A glutamine on a strand of the target, a SLAP domain-containing protein from Bacilli, lies where both chains of an antibody Fv reach it, and in the starting model it forms hydrogen bonds with each.

Target sequence: MTQTLQFEAAWDKTIANKDREKIKQEFIRVKENLSKEEKIQFTTLGHAINHKGELLVTVLVHNTSNSDFTFHHDTIQYHANGELIAGHIFTIPRLVIEKETSIPWTFIFPKQQILKKEIPSNGVILINKTSISGGFPSSTTDR

Starting Fv: VH: QVQLVQSGAEVKKPGSSVKVSCKASGGTFDIEAVSWVRQAPGQGLEWMGSIVPKYGDTNYAQKFQGRVTITADESTSTAYMELSSLRSEDTAVYYCARLLPFALDHWGQGTLVTVSS VL: DIQMTQSPSSVSASVGDRVTITCRASQGVRSFLNWYQQKPGKAPKLLIYAAKNLQSGVPSRFSGSGSGTDFTLTISSLQPEDFATYYCQQYYYSITFGQGTKVEIK

Folding the sequences together gives this model.
Amino acid sequence: MTQTLQFEAAWDKTIANKDREKIKQEFIRVKENLSKEEKIQFTTLGHAINHKGELLVTVLVHNTSNSDFTFHHDTIQYHANGELIAGHIFTIPRLVIEKETSIPWTFIFPKQQILKKEIPSNGVILINKTSISGGFPSSTTDR
Amino acid sequence: QVQLVQSGAEVKKPGSSVKVSCKASGGTFDIEAVSWVRQAPGQGLEWMGSIVPKYGDTNYAQKFQGRVTITADESTSTAYMELSSLRSEDTAVYYCARLLPFALDHWGQGTLVTVSS
Amino acid sequence: DIQMTQSPSSVSASVGDRVTITCRASQGVRSFLNWYQQKPGKAPKLLIYAAKNLQSGVPSRFSGSGSGTDFTLTISSLQPEDFATYYCQQYYYSITFGQGTKVEIK
């Protein structure tokens, strides 16, 4: 397993040392148990509501594949206790997650796309598989 | 509160193109995806593709890749679907619908496109 | 692509009957499955999203269940306005619809 931890440039400049250390510890804890079947996986680090009523969900994003990943028309959902809490379609061109790399990121769900009033802290992020490399190429390799 | 209003019915000849419009109101057009779904007479629903207007990124069903072009104009809150190289089997009602990340929750009234020689 | 197969293709039922419609995905789609109602000449209407959640304004006689590959829409006591065609739709691998189930008056 050659999974490495990286920080996006703006995160790297602004994150407090104690938060950086917590993220490193969480990465070490989970890296050996990441699925080989799922190319993109998430570890929830926390959530918050901002002053605009938006839901911020902070995760480690794990790219366990052999190719770079960028979010492009990808549906991201926050689920807790068997319920869908929030969802949004993300395109994040500035975030390129290199092959075999984990990176922390915060997904911001617009207030209008939060479906539940109560937001449990034990939630998970799921990604639909409409496309890993974008929606327009139809792959002949069905994996 | 959210409304999607589509352009009127069209009659087209084989080999031509059709462009259907979908004007949205009452929502946040730029961040809410718009999907296009068609239904041939007596048949089921068939998803064609979607766009997120703010980014202009599209996702097309494989069957329509190369023939369909979906665009959006944020200034008029209008999405467009253009289907080229029309054939008689493209005769259908074409719907636009708002795609929230979990569902198509609001639908336009539909646009009948008839392809006949 | 994921094939969505609905059963039955049609059902004849009386007002007050319990109606059950099933939807089977060719691959697991977790809970990323919706149900729509469509009446003749009208656009589809969302009934249930994410397998079991009722859309706002949908009567409680409608319910959804299932996960993975097998899903069920249930109408606990059929009403006159429920005679329509029902479609399931997955959104885990692109978007595909089931072929539809027509609920008709017996």

All structures and outcomes here are computed, and none is confirmed by experiment. Numbering runs sequentially along each chain. Binder residues are marked VH or VL, and unmarked residues belong to the target. Each mutant is made from the best design so far, called the parent sequence, and replaces it only if predicted to bind better.

The first mutant has leucine in place of VH Ala33, a CDR-H1 residue that grazes Ile89. Compared with the parent sequence, it shows a large loss of predicted affinity. No reliable pose emerges, so crowding by the larger side chain in these surroundings is only a guess.

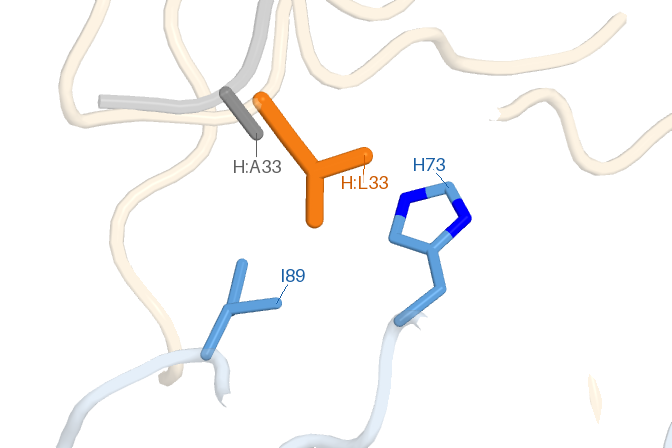
Leucine in place of VH Ala33 near His73 and Ile89, with the old side chain gray, the new one orange and target residues blue. Here and below, any dashes link polar atoms that lie close in one sampled model; a bond that most other predictions lack is treated as absent in the text.

Next comes valine in place of VH Tyr55, which rests against Thr91 from CDR-H2. Once this mutation is made, the Fv is predicted to bind much more loosely. Its placement becomes uncertain, perhaps because valine is too short to cover Thr91.

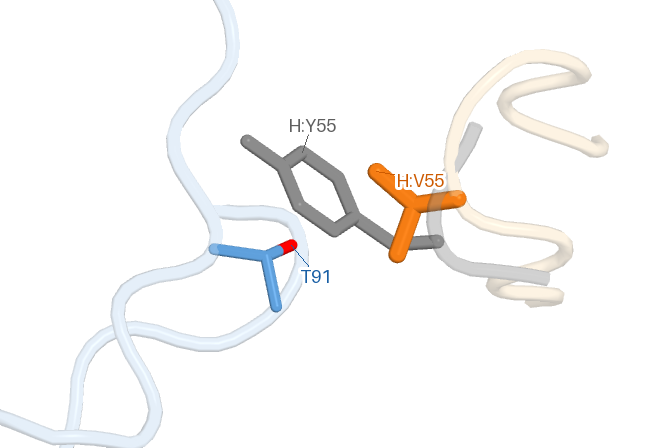
Valine in place of VH Tyr55, beside Thr91.

In CDR-H3, isoleucine in place of VH Leu100 is paired with leucine in place of VH Pro101. The original leucine brushes Gln113, while the proline lies against Gly87, His88, Ile89 and Gln113 and hydrogen-bonds to Gln77 through its backbone. Modelled with the target, this mutant is a far weaker binder. It has no dependable pose, and either mutation could be responsible.

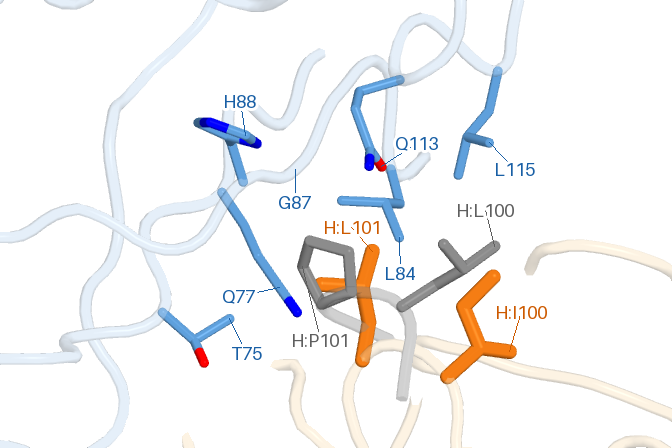
Isoleucine in place of VH Leu100 and leucine in place of VH Pro101, near Gln77, Gly87, His88 and Gln113.

Threonine in place of VH Leu100 changes only the residue that brushes Gln113. When it enters the parent sequence, predicted binding improves, and the mutation is kept. The threonine lightly touches Ile89. Elsewhere, VL Lys52 gains a salt bridge to Glu83, and VH Asp57 loses its hydrogen bond to His73. A smaller side chain may let the loop settle differently.

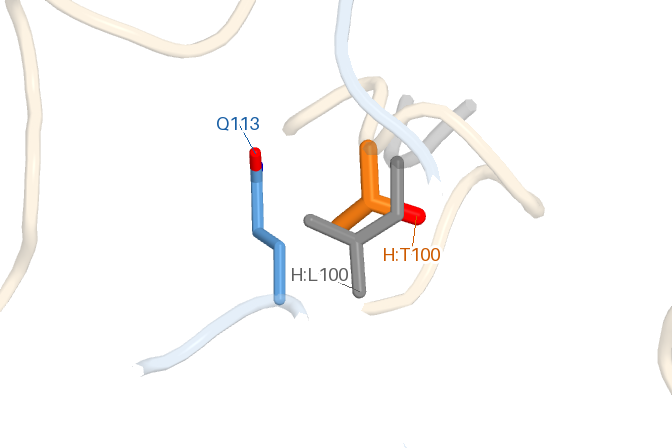
Threonine in place of VH Leu100, near Gln113.

Arginine in place of VL Tyr93 removes a CDR-L3 ring that leans on Lys129 and Pro137. Relative to the parent sequence, it makes the Fv a much poorer predicted binder. No convincing complex results, and a positive charge beside Lys129 is a plausible cause.

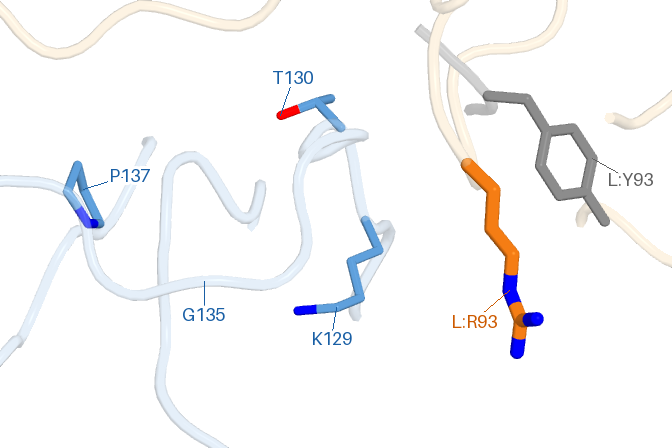
Arginine in place of VL Tyr93, near Lys129, Thr130, Gly135 and Pro137.

Serine in place of VH Thr28 alters a CDR-H1 position with no lasting target contact. In comparison to the parent sequence, the mutant shows essentially no change in computed affinity, so threonine stays. Serine makes no lasting contact either, suggesting that the lost methyl group matters little.

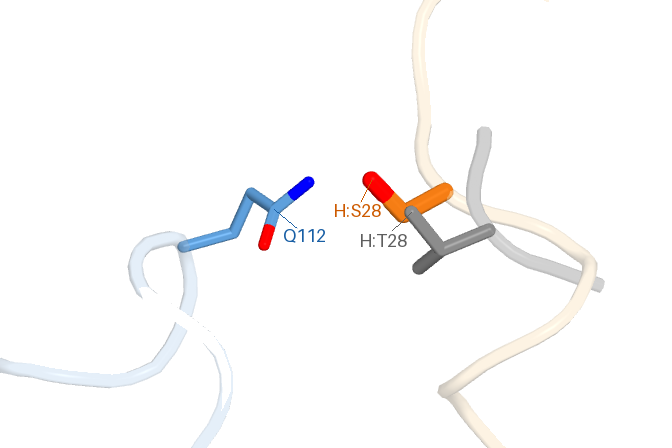
Serine in place of VH Thr28, shown with Gln112.

Arginine in place of VH Glu32 comes together with serine in place of VH Thr100. The old residues skim Gln113 and Ile89, respectively. Once both mutations are in, the Fv is expected to bind more loosely. The new residues keep those light contacts, but the salt bridge between VL Lys52 and Glu83 disappears. The effect of reversing the charge cannot be separated from that of trimming the threonine.

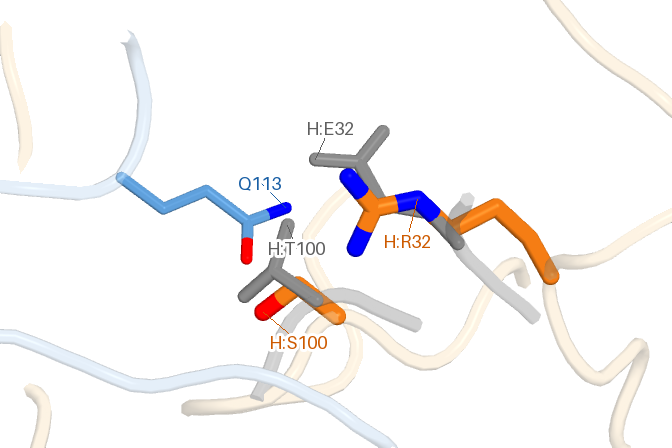
Arginine in place of VH Glu32 and serine in place of VH Thr100, near Gln113.

Valine in place of VH Ile31 shortens a CDR-H1 side chain that just reaches Gln112. Modelled in the complex, the mutant seems no different as a binder, and isoleucine is retained. Valine has no persistent contact. VH Phe102 now meets Gln77 and VL Phe32 meets Ile127, while VL Lys52 loses its salt bridge to Glu83, changes that may offset one another.

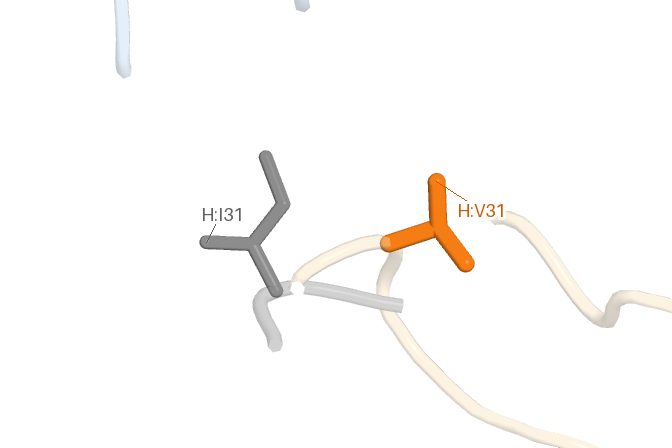
Valine in place of VH Ile31, with the old binder laid onto the new pose and no target residue close enough to draw.

Asparagine in place of VH Pro101 replaces the residue that sits against Gly87, His88 and Gln113, its backbone hydrogen-bonded to Gln77. When this mutation is introduced, predicted binding declines sharply. The Fv finds no well-defined position. A larger, polar side chain may fit poorly where the loop runs so close to the target strand.

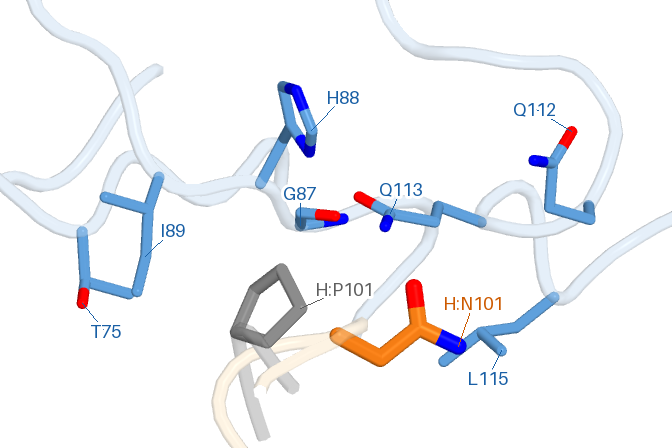
Asparagine in place of VH Pro101, near Gly87, His88, Ile89 and Gln113.

In CDR-L1, leucine goes in place of VL Phe32, whose ring spans Gln77, Leu126 and Asn128. Relative to the parent sequence, this makes a poorer predicted binder. Leucine only grazes Gln77, His79 and Asn128, which suggests that this patch needs a broad, flat face as well as hydrophobicity.

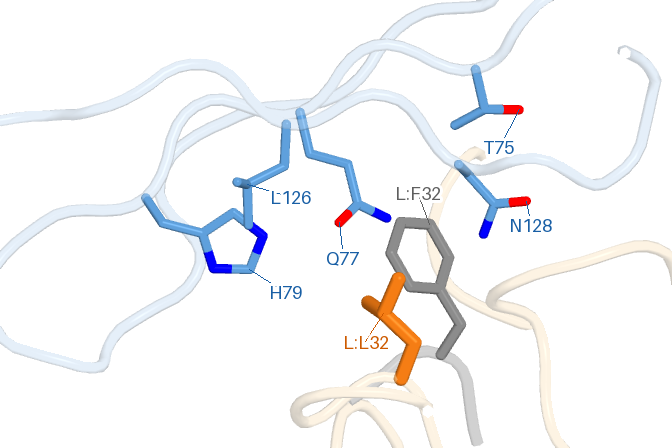
Leucine in place of VL Phe32, near Gln77, His79, Leu126 and Asn128.

Alanine in place of VH Thr58 trims a CDR-H2 residue that makes no consistent contact with the target. Compared with the parent sequence, the mutant shows a gain in predicted affinity and is carried forward. Alanine also stays clear of the target, though the pose shifts. Direct contacts do not explain the gain.

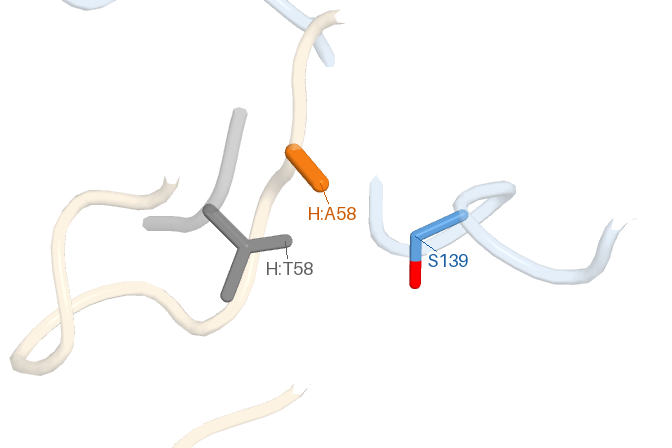
Alanine in place of VH Thr58, shown with Ser139.

Lysine in place of VH Tyr55 removes a ring that now covers both His73 and Thr91. With this mutation, the Fv is predicted to hold the target more loosely. Lysine still lies against Thr91 and adds a hydrogen bond to the Ile89 backbone. VL Tyr91 trades its packing and hydrogen bond at Thr75 for a hydrogen bond to Gln77, and VL Phe32 picks up Ile127. As with valine, the missing aromatic surface is a likely cost.

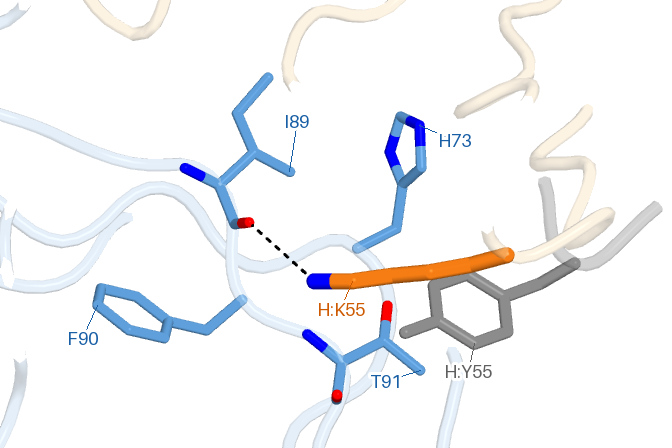
Lysine in place of VH Tyr55, near His73, Ile89, Phe90 and Thr91.

Leucine in place of VH Ala33 is now combined with alanine in place of VH Pro101. The old alanine skims Ile89 and Ile132, and the proline contacts Gly87, His88 and Gln113, with its backbone bond to Gln77. Modelled with the target, the mutant seems a stronger binder and becomes the parent sequence.

In a shifted pose, VH Leu33 nestles against Ile89 and Phe136, and VH Val52 and VH Asn59 also close on Phe136. VH Ala101 preserves the Gln77 bond and the fit against Gly87 and His88. Removing the proline may make room for a leucine that fared badly earlier. However, VH Thr100 and VH Ala58 have also arrived since then, so no single mutation can take the credit.

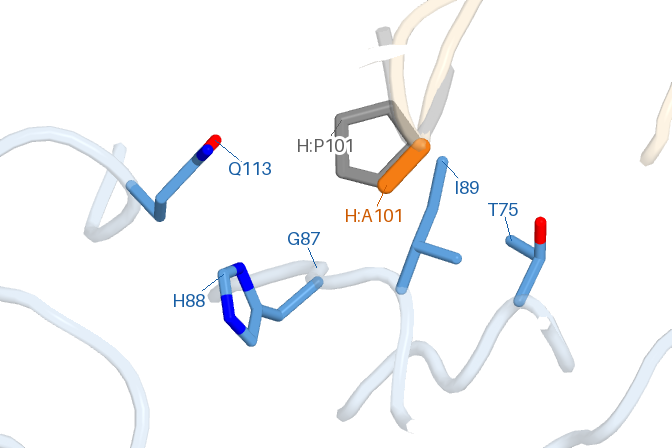
Alanine in place of VH Pro101, near Thr75, Gly87, His88, Ile89 and Gln113.

Isoleucine in place of VL Ser31 enlarges a CDR-L1 residue in faint contact with His79 and Leu126. When it is introduced into the parent sequence, computed binding declines. Isoleucine presses on His79, and VL Tyr91 gains a hydrogen bond to Gln77. However, VH Leu33 and VH Val52 lose their packing against Phe136, as VH Tyr55 does against His73. These distant losses probably outweigh the local gain.

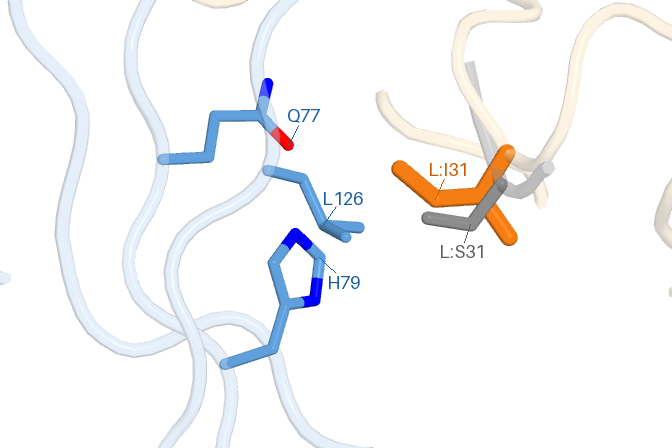
Isoleucine in place of VL Ser31, near Gln77, His79 and Leu126.

Tryptophan in place of VL Arg30 changes the neighbouring residue, which brushes Glu38 and Leu126. Relative to the parent sequence, it makes a far poorer predicted binder. The ring settles on Leu126 and the pose moves. VH Asp57 gains contact with His72 and VL Tyr91 hydrogen-bonds to Gln77, but VH Leu33, VH Val52 and VH Asn59 all lose their packing against Phe136. Bulk at this edge may tip VH away from that ring.

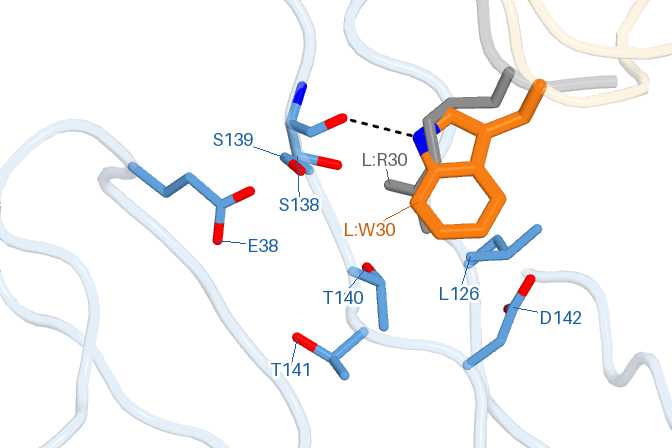
Tryptophan in place of VL Arg30, near Glu38, Leu126 and the stretch from Ser138 to Asp142.

The best design carries VH Leu33, VH Ala58, VH Thr100 and VH Ala101, with VL unchanged. It is predicted to bind far better than the starting Fv, and its interface is modelled with confidence.

Final Fv: VH: QVQLVQSGAEVKKPGSSVKVSCKASGGTFDIELVSWVRQAPGQGLEWMGSIVPKYGDANYAQKFQGRVTITADESTSTAYMELSSLRSEDTAVYYCARLTAFALDHWGQGTLVTVSS VL: DIQMTQSPSSVSASVGDRVTITCRASQGVRSFLNWYQQKPGKAPKLLIYAAKNLQSGVPSRFSGSGSGTDFTLTISSLQPEDFATYYCQQYYYSITFGQGTKVEIK

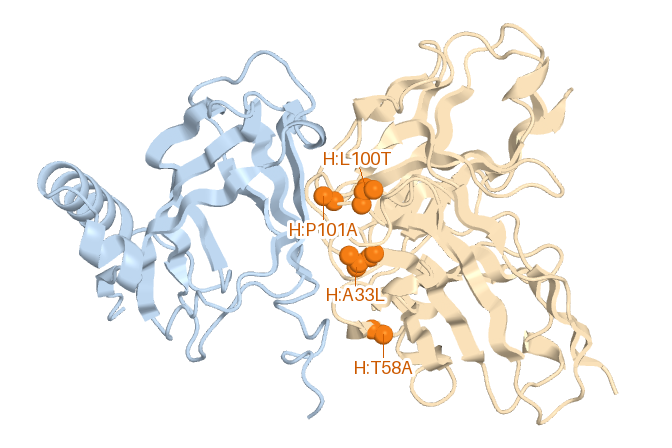
The whole final complex, with the target pale blue, the binder pale orange and side chains that differ from the start as orange spheres.

Against this target, the predictions favor compact residues in the middle of CDR-H3: threonine at VH position 100, then a small side chain that fits against Gly87 and His88 while its backbone bonds to Gln77. In that setting they favor VH Leu33 against Ile89, joining VH Val52 and VH Asn59 around Phe136.

Aromatic residues carry much of the remaining modelled interface. VH Tyr55 covers His73 and Thr91, VL Phe32 spans Gln77, Leu126 and Asn128, and VL Tyr93 lies along Lys129. VH Phe102 and VL Tyr49 cover Leu84 and Leu115, though no mutant tests them. Also untested are the hydrogen bonds from VH Asp57 to His72 and His73, from VL Lys52 to the Gly82 backbone, and from the CDR-L3 backbone to Asn128, Lys129 and Thr130.

The predictions argue against giving up the rings of VH Tyr55, VL Phe32 or VL Tyr93, and against a larger side chain at VH position 101. They also disfavor hydrophobic bulk at VL positions 30 and 31, where a new local contact comes with lost packing around Phe136.